# Editing a minibinder against the Campanilevirus baseplate hub subunit

The target is the baseplate hub subunit from Campanilevirus.

Target sequence: MTAPLPHIPVIHSSWKAPLVGEIKYKAFMVSQSHPLIMIADSEDATPQERIEAIEKCVNDCLVSDHKAEELPSFILEALWIKIRAISVSDILNIRYRCKAKDEDGNECDNPIPMSFDLTDMTIKGELDDKVDIGSGYGVQIKWPSLSMVKELADMASNDPTAVLKVLLKNVYNEEDVWEFSEYTDEALTDWIGNLAIGVKAEIIGKLTELPYISLRAEAECGKCGKSHSVELKSLHEAFM

Starting minibinder sequence: NFEKTAELADILYRAYNGEEVSPSEFDGFGIPKEEAEEILSLMSLFGGDDDDDDSRIPFSFFQLAFLAAIILIMAAANR

Backbone model:
């Protein structure tokens, strides 16, 4: 009979996130290596498998009672970056192609090594979930989440009110708020179905104005000497 | 269906990040070729220029997954 192997502690951290309160999380563990490989290796995993691997990895790192699929999308992305920073490295290295132009408009195209400090990541954009729909009325949207993606994916495909039924939280004016959670599907379908198409378009257009994560780094081109200040608004490399 | 939504999200994300994506990758989603070309053009415009902070409409992959779900619902409703 042999003694049990010792426990080796894993790095923990916390984040006072907007909208969802304090998130407590820990670094990736060796048992998560297979899902992490699936996220990194696009040839061996379908897009669904990669999303599911990300969801599983985040949930396995969550210490607080949050769930990855319920987080607003920009918070989920930020949390992923924070977990990576304490697990792999807080530095993201990329090669940026110099965009400086000569007299003829030709780009320099010199590769510049750039380093992003992931701990400098910020969330930009206003936490504004409201859309004015006229006549003194507005609507509040829900912040898109992975659970909302799954909900839409499961809905009947021929319902023109489905998107707004998932997206809208309430309608309000100066005096009252009507919370959609208090109404039947039939009542919501009827109300949404009587909205002008332009109003629907305005509400969906709000999806181009959501908060987003950003990182900024600066470097000088070794070829032309130009200084560059680059802000990464979407961290494609972080999912690769 | 979530599998198709995830597949479309990947297509949108690749176009958003400046990859060349063929309209034929939309085969099987019930999206006509002309609409697929418009969607790809829009994703390229939203992705903007890396060196111009104001040229880009920022989207996370998960926000693009939500847009993919919307596109699938709208494509089916047009039938």
């Amino acid at each position: 009979m042999t003694a049990p192997l010792p426990h080796i502690p894993v790095i923990h951290s916390s984040w006072k996130a907007p909208l969802v309160g304090e998130i407590k999380y820990k670094a990736f563990m060796v048992s998560q290596s297979h899902p992490l490989i699936m996220i990194a290796d696009s040839e061996d995993a379908t897009p669904q498998e990669r999303i599911e691997a990300i969801e599983k990895c985040v949930n396995d790192c969550l210490v607080s009672d949050h769930k990855a699929e319920e987080l607003p999308s920009f918070i989920l992305e930020a949390l992923w970056i924070k977990i990576r920073a304490i697990s792999v490295s807080d530095i993201l290295n990329i090669r940026y192609r110099c965009k400086a132009k000569d007299e003829d408009g030709n780009e320099c195209d010199n590769p510049i090594p750039m380093s992003f400090d992931l701990t400098d990541m910020t969330i930009k954009g206003e936490l504004d979930d409201k859309v004015d729909i006229g006549s003194g009325y507005g609507v509040q949207i829900k912040w898109p989440s992975l659970s909302m993606v799954k909900e839409l994916a499961d809905m009947a495909s021929n319902d023109p009110t489905a998107v707004l039924k998932v997206l809208l939280k309430n309608v309000y004016n100066e005096e009252d708020v009507w919370e959609f959670s208090e109404y039947t599907d039939e009542a919501l379908t009827d109300w949404i179905g009587n909205l002008a198409i332009g109003v629907k378009a305005e509400i969906i257009g709000k999806l181009t104005e959501l908060p987003y994560i950003s990182l900024r780094a600066e470097a000088e081109c070794g070829k032309c000497g130009k200084s560059h200040s680059v802000e990464l608004k979407s961290l494609h490399e972080a999912f690769m | 269906n979530f599998e198709k939504t995830a597949e479309l999200a990947d297509i949108l994300y690749r176009a958003y990040n400046g990859e060349e994506v063929s309209p034929s990758e939309f085969d099987g989603f019930g999206i006509p070729k002309e609409e697929a070309e418009e969607i790809l053009s829009l994703m390229s415009l939203f992705g903007g220029d890396d060196d111009d902070d104001d040229s880009r409409i920022p989207f996370s992959f998960f926000q693009l997954a939500f847009l993919a779900a919307i596109i699938l619902i709208m494509a089916a409703a047009n039938r």

Every structure here is modeled, and every verdict on binding is a prediction computed from the modeled interface, not a measurement.

## Phe2Tyr and Ala6Gln

What happens when Phe2Tyr and Ala6Gln bring polar groups to the binder's first helix? The candidate ranks far worse than the starting design, which is kept. Tyr2 forms a hydrogen bond to target Gln48 but gives up phenylalanine's contacts with target Ile51, Leu146 and Val149, while Gln6 loses target Pro47. A hydrogen bond is probably poor compensation for that much nonpolar packing.

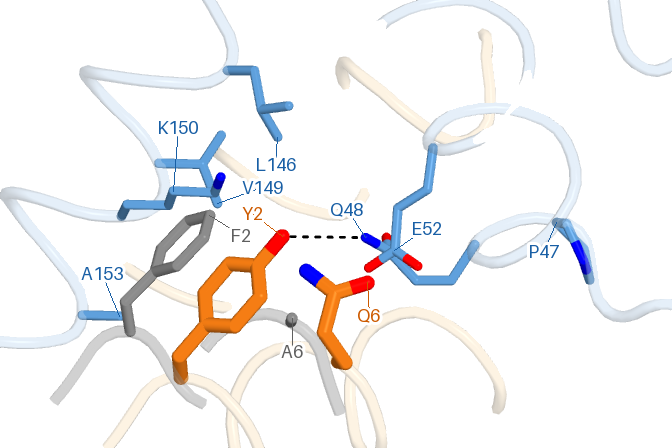
Phe2Tyr and Ala6Gln, with old side chains gray, new ones orange, and target residues including Gln48, Leu146 and Val149 blue. These views use one predicted model apiece and draw its polar contacts as dashes; the text counts only contacts that most of the models share.

## Ala6Val and Phe62Tyr

How does the binder fare with Ala6Val in helix 1 and Phe62Tyr in helix 4? It ranks better than the start, so both edits carry forward in the best design so far. Val6 keeps target Pro47 and Gln48 and also reaches Ile51. Tyr62 stays against target Ser73 and Leu76, exchanging Ile54 and Phe239 for Ile51, Glu77 and Leu146. Valine may fill spare room, and tyrosine may suit a partly polar patch, but neither can take the credit alone.

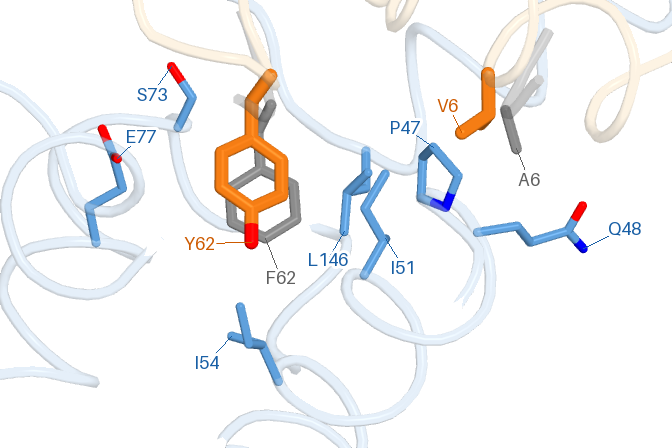
Phe62Tyr and Ala6Val among target Pro47, Ile51, Ser73, Glu77 and Leu146.

## Phe61Ile and Phe66Ile

Can helix 4 trade rings for branched side chains through Phe61Ile and Phe66Ile? The pair is predicted to be harmless, ranking about level with the best design so far, and is not adopted. Ile61 retains target Ile51 but loses Pro47 and His236. Ile66 still meets target Pro144, Met148, Val149 and Leu152, though no longer Val166, Leu167 or Leu207. The remaining hydrophobic packing seems sufficient, perhaps aided by new contacts elsewhere.

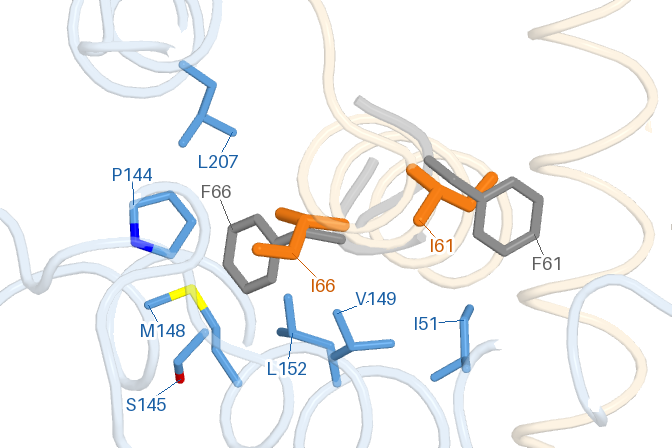
Phe66Ile and Phe61Ile with target Ile51, Pro144, Met148, Val149 and Leu152.

## Phe61Tyr and Phe66Val

What about Phe61Tyr and Phe66Val at the same positions? This candidate ranks far lower than the best design so far. Tyr61 holds on to target Ile51 and His236, but Val66 touches only Met148 in the target's hydrophobic patch. Valine is just a carbon smaller than isoleucine, yet it may be too short to span this surface. The hydroxyl added at position 61 could also share the blame.

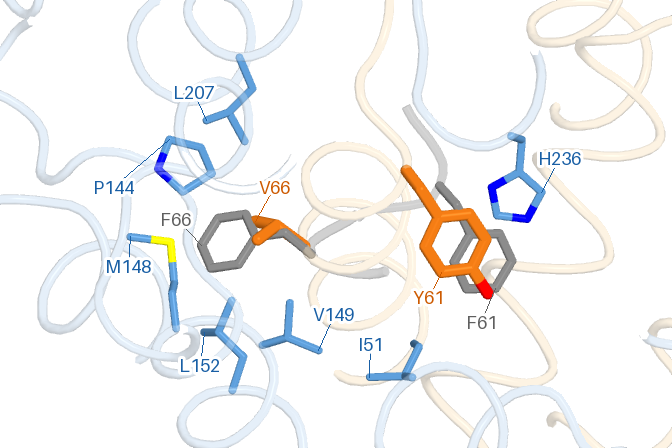
Phe66Val and Phe61Tyr near target Ile51, Met148, Leu152 and His236.

## Tyr62Lys and Phe66Trp

How do a positive charge and a larger ring, from Tyr62Lys and Phe66Trp, suit helix 4? They are predicted to be very harmful. The original rings rest on target residues such as Leu76 and Met148, but the edited binder cannot be placed reliably, so there are no new contacts to compare. Burying lysine's charge or crowding in tryptophan are plausible costs.

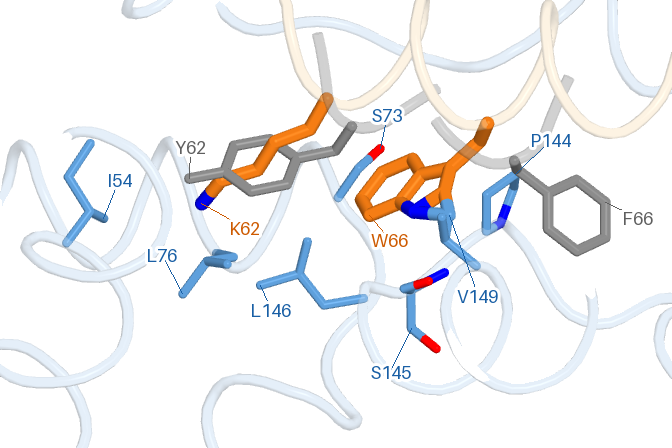
Phe66Trp and Tyr62Lys with target Ser73, Leu76, Pro144 and Val149.

## Tyr62Arg and Phe66Asn

Do Tyr62Arg and Phe66Asn, both able to make hydrogen bonds, tell a different story? They too rank far worse than the best design so far. Again no trustworthy arrangement of the complex emerges. Polar side chains pay a price for leaving water, and the largely nonpolar target surface under the old rings probably offers little in return.

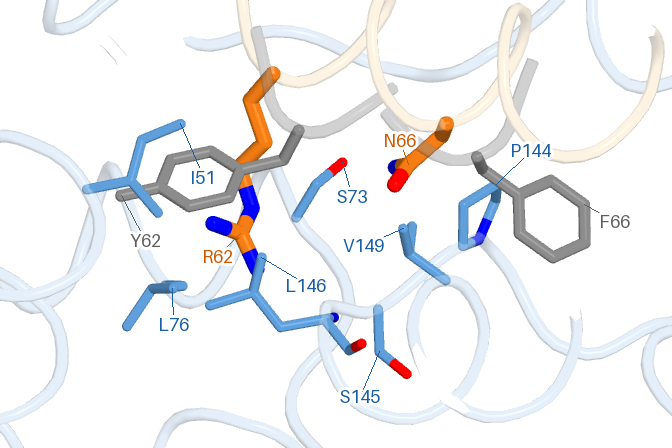
Tyr62Arg and Phe66Asn with target Ile51, Leu76, Leu146 and Val149.

## Ile57Glu and Phe59Trp

In the binder loop before helix 4, what follows from Ile57Glu and Phe59Trp? The candidate underperforms badly in silico. Ile57 and Phe59 both lean on target Thr208, whereas neither replacement keeps a stable contact with the target. Binder Gln63 also loses its hydrogen bond to target Ser73, and binder Phe66 loses target Val166, suggesting that the loop helps seat the helix.

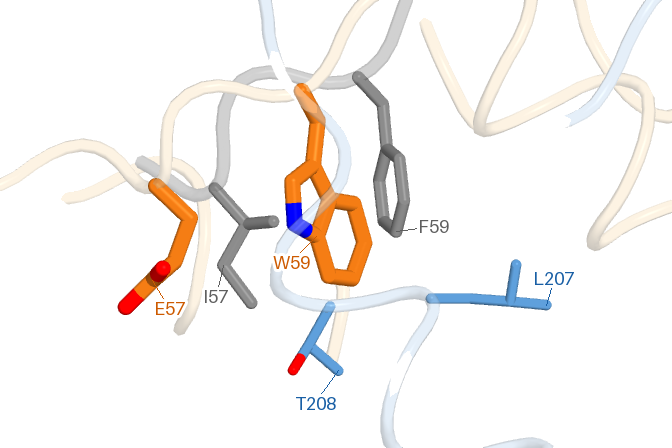
Phe59Trp and Ile57Glu beside target Leu207 and Thr208.

## Ile57Gln and Phe61Thr

What if the loop and helix 4 receive uncharged polar residues, through Ile57Gln and Phe61Thr? The result ranks much lower than the best design so far. Gln57 preserves the contact with target Thr208, although binder Phe59 loses it. Thr61 only grazes target His236, where phenylalanine also covers Pro47 and Ile51. Since the tolerated Ile61 keeps target Ile51, losing that nonpolar contact may be part of the cost.

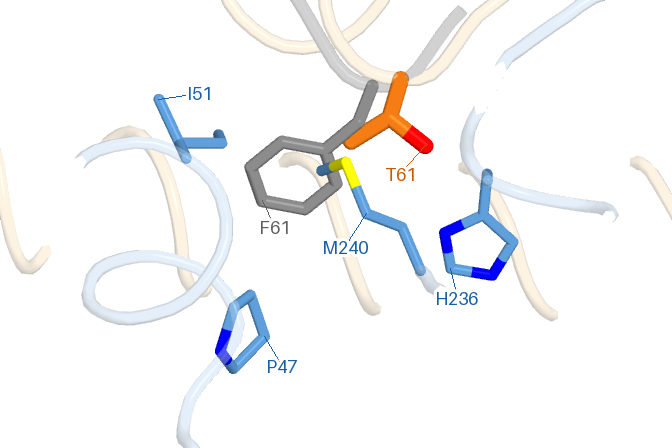
Phe61Thr with target Pro47, Ile51, His236 and Met240.

## Ala65Leu and Ile73Val

Does redistributing bulk along helix 4 with Ala65Leu and Ile73Val matter? The ranking is essentially unchanged, and the best design so far stays. Leu65 meets target Val149 just as alanine does, while Val73 keeps target Leu152 and adds Val163. Both edits leave a nonpolar side chain facing a nonpolar surface, which may be why the pair is tolerated.

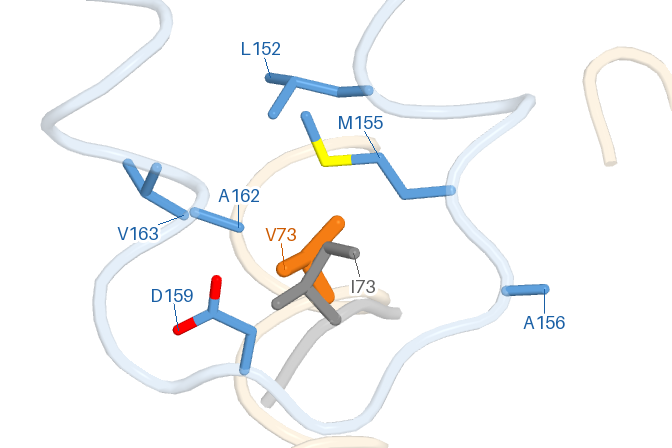
Ile73Val among target Leu152, Met155, Ala162 and Val163.

## Pro58Glu and Ala76Val

What should we expect from Pro58Glu in the loop and Ala76Val near the end of helix 4? Together they are predicted to be strongly harmful. Glu58 keeps proline's contacts with target Tyr212 and Lys233 and adds a salt bridge to the lysine, while Val76 stays on target Ser157. However, binder Asp53 loses its backbone hydrogen bond to that lysine, and binder Phe59 leaves target Thr208. Proline restricts the backbone, and the loop's shape may be worth more than an added charge pair.

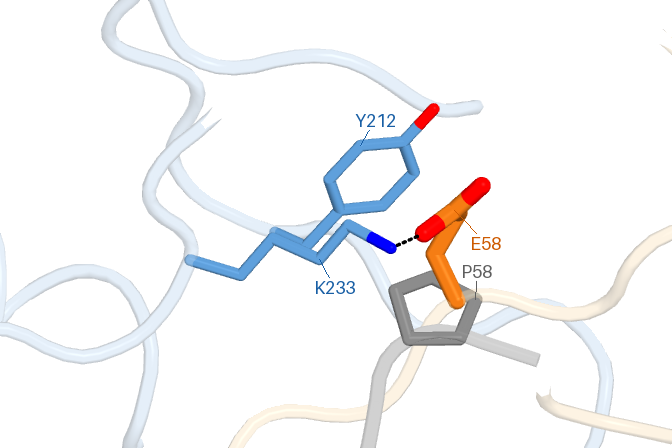
Pro58Glu beside target Tyr212 and Lys233.

## Tyr62Met and Ile70Phe

Can helix 4 give up a ring in one place and gain one in another, with Tyr62Met and Ile70Phe? This candidate ranks far below the best design so far. Met62 retains target Ser73, Leu76 and Leu146 but loses Ile51 and Glu77. Phe70, like isoleucine, touches only target Val163. Flexible methionine may fit less snugly than tyrosine, while the new ring adds bulk without finding another partner.

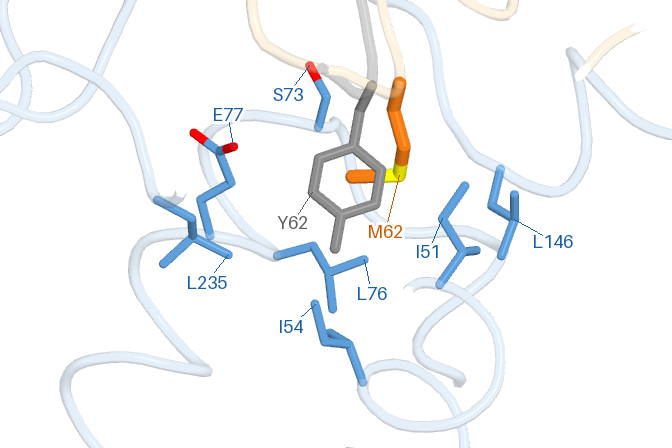
Tyr62Met among target Ile51, Ser73, Leu76, Glu77 and Leu146.

## Ala69Glu and Ile70His

How does the target receive the more polar helix 4 made by Ala69Glu and Ile70His? In silico, the candidate underperforms by a wide margin. Glu69 keeps target Leu152 and adds Ala153, and His70 keeps target Val163 and adds Ile204. All these partners have nonpolar side chains, so the extra contact probably buries polar groups without satisfying them. Binder Asn1 also loses its backbone hydrogen bond to target Ala153.

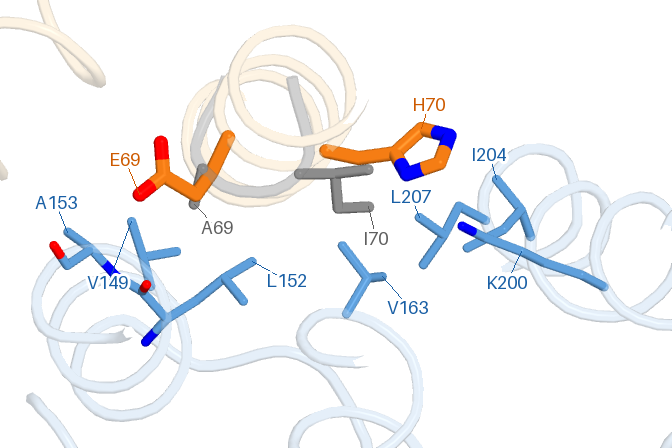
Ile70His and Ala69Glu with target Leu152, Ala153, Val163 and Ile204.

## Asn1Gly and Ile73Thr

What is the effect of Asn1Gly at the binder's tip, paired with Ile73Thr in helix 4? The edits are predicted to be harmless but bring no clear gain, and are left behind. Gly1 merely brushes target Ala153, with the backbone hydrogen bond gone. Position 73 shifts from target Leu152 to Val163. Apparently neither original contact is essential.

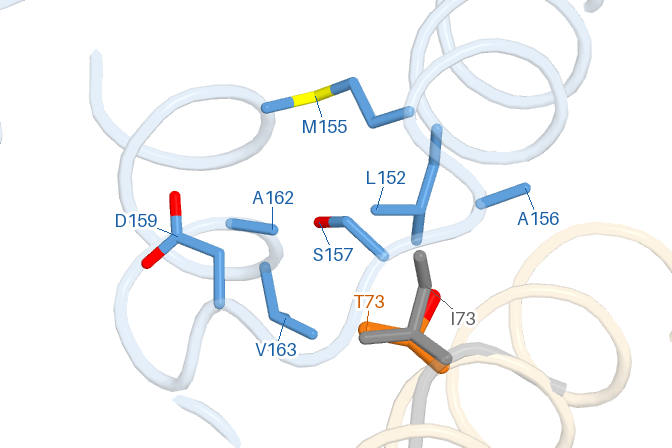
Ile73Thr near target Leu152, Ser157, Asp159 and Val163.

## Asn1Gln and Arg56Asp

What happens if Asn1Gln lengthens the first side chain while Arg56Asp reverses a charge in the loop? The candidate ranks much worse than the best design so far. Gln1 loses the bond to target Ala153, but so does the tolerated glycine, which points suspicion at the loop. There, Arg56's salt bridge with target Glu237 gives way to one between Asp56 and target Lys233. Binder Asp53 and Pro58 both lose that lysine, and binder Phe59 loses target Thr208, as though the new pairing pulls the loop out of place.

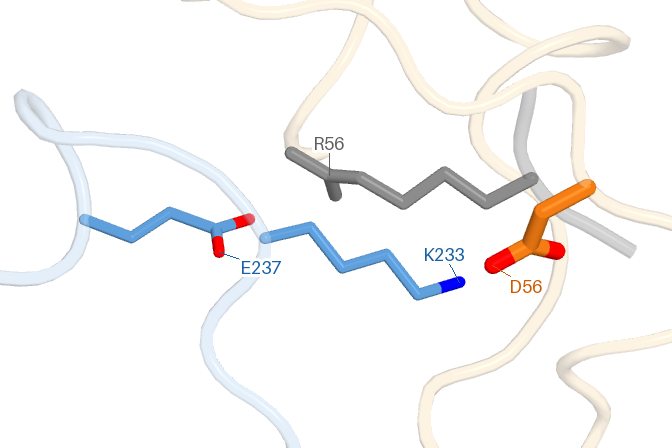
Arg56Asp with target Lys233 and Glu237.

## Asp10Thr and Ile57Phe

Where do Asp10Thr in helix 1 and Ile57Phe in the loop leave the binder? It ranks far lower. Thr10 still touches target Pro47 and Phe57 still touches target Thr208, so their own contacts do not explain the drop. Nearby, binder Phe59 loses Thr208, and binder Gln63 loses its bond to target Ser73. The larger residue at position 57 may displace its neighbors.

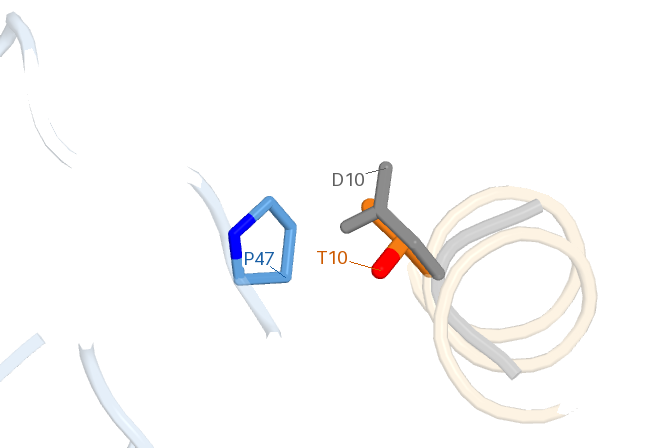
Asp10Thr beside target Pro47.

## Phe2Trp and Asp50Leu

Is more hydrophobic bulk useful, as supplied by Phe2Trp in helix 1 and Asp50Leu in the loop? The candidate ranks worse than the best design so far. Trp2 keeps target Val149 and Lys150 and trades Gln48 for Ile51. Asp50 has a glancing contact with target Lys99, whereas Leu50 finds no lasting partner. Swapping an acid near a lysine for an unpartnered nonpolar group may be costly, though the larger ring could also contribute.

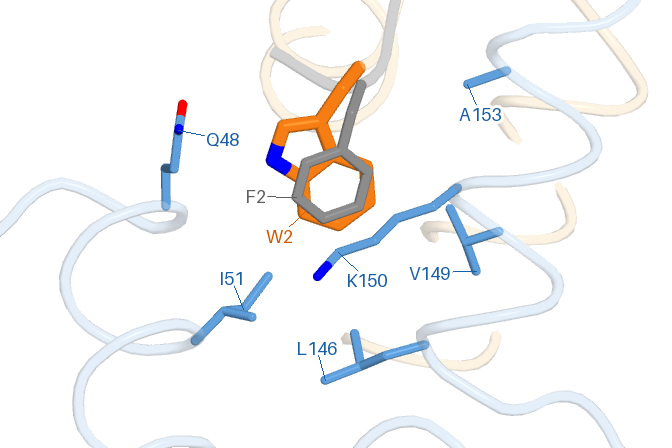
Phe2Trp among target Gln48, Ile51, Val149 and Lys150.

## Gln63Thr and Ile73Val

What comes of shortening side chains in helix 4 with Gln63Thr and Ile73Val? The candidate outperforms the best design so far in silico, and both edits are kept. Gln63 hydrogen bonds to target Ser73 and rests against Leu210, while Thr63 only skims them. Val73 maintains the contact with target Leu152. These contacts do not explain the gain. Ile73Val makes little difference alongside Ala65Leu, which hints at a role for Thr63, but neither edit is tested alone.

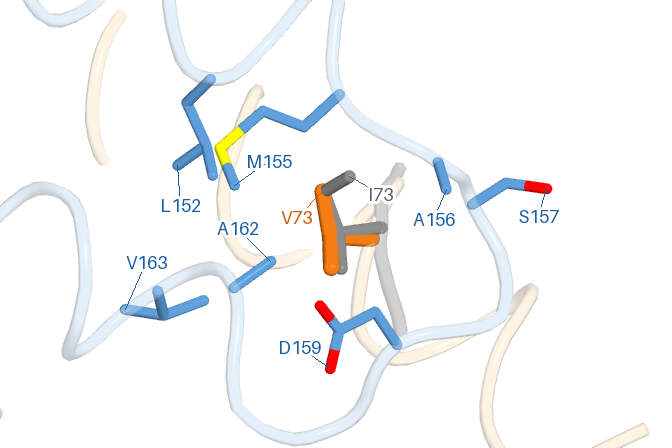
Ile73Val with target Leu152, Ala156, Ser157 and Val163.

## The final design

The best design overall carries Ala6Val, Phe62Tyr, Gln63Thr and Ile73Val. It ranks better than the start, and its interface is predicted with confidence.

Final sequence: NFEKTVELADILYRAYNGEEVSPSEFDGFGIPKEEAEEILSLMSLFGGDDDDDDSRIPFSFYTLAFLAAIILVMAAANR

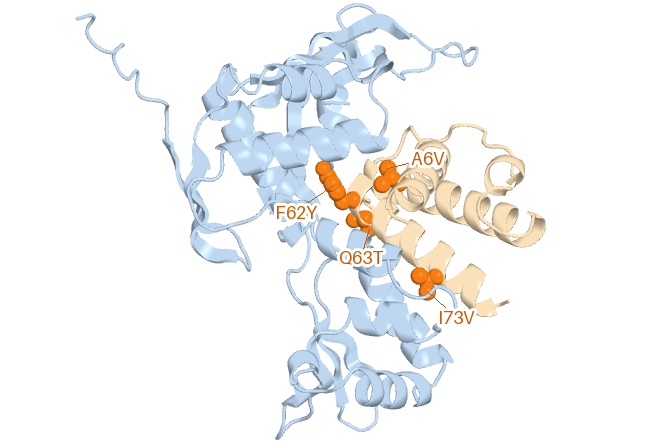
The whole final complex, with the target pale blue, the binder pale orange, and the side chains changed by Ala6Val, Phe62Tyr, Gln63Thr and Ile73Val as orange spheres.

## What does this target want from a binder?

The predictions favor a hydrophobic face on binder helix 4, although the paired edits make each positional lesson an inference. Position 66 suits phenylalanine or isoleucine against target Pro144, Met148, Val149 and Leu152, and position 61 accepts the same residues against target Ile51. Position 62 favors an aromatic ring over target Ser73 and Leu76, with tyrosine in the best design. Binder Ala69 and Ile70 are best retained, whereas positions 65 and 73 allow some variation and position 63 can do without its hydrogen bond.

In helix 1, the predictions favor Phe2 against target Val149 and Lys150, and a small nonpolar Val6 against target Pro47 and Ile51. They also favor an unchanged loop, with binder Arg56 paired to target Glu237, Pro58 on target Tyr212 and Lys233, and Ile57 and Phe59 on target Thr208.

They argue against putting charged or strongly polar groups in the center of the hydrophobic face, shrinking position 66 to valine, or moving binder Phe59 off its partner. A new hydrogen bond or salt bridge is not expected to strengthen binding when it costs the packing around it.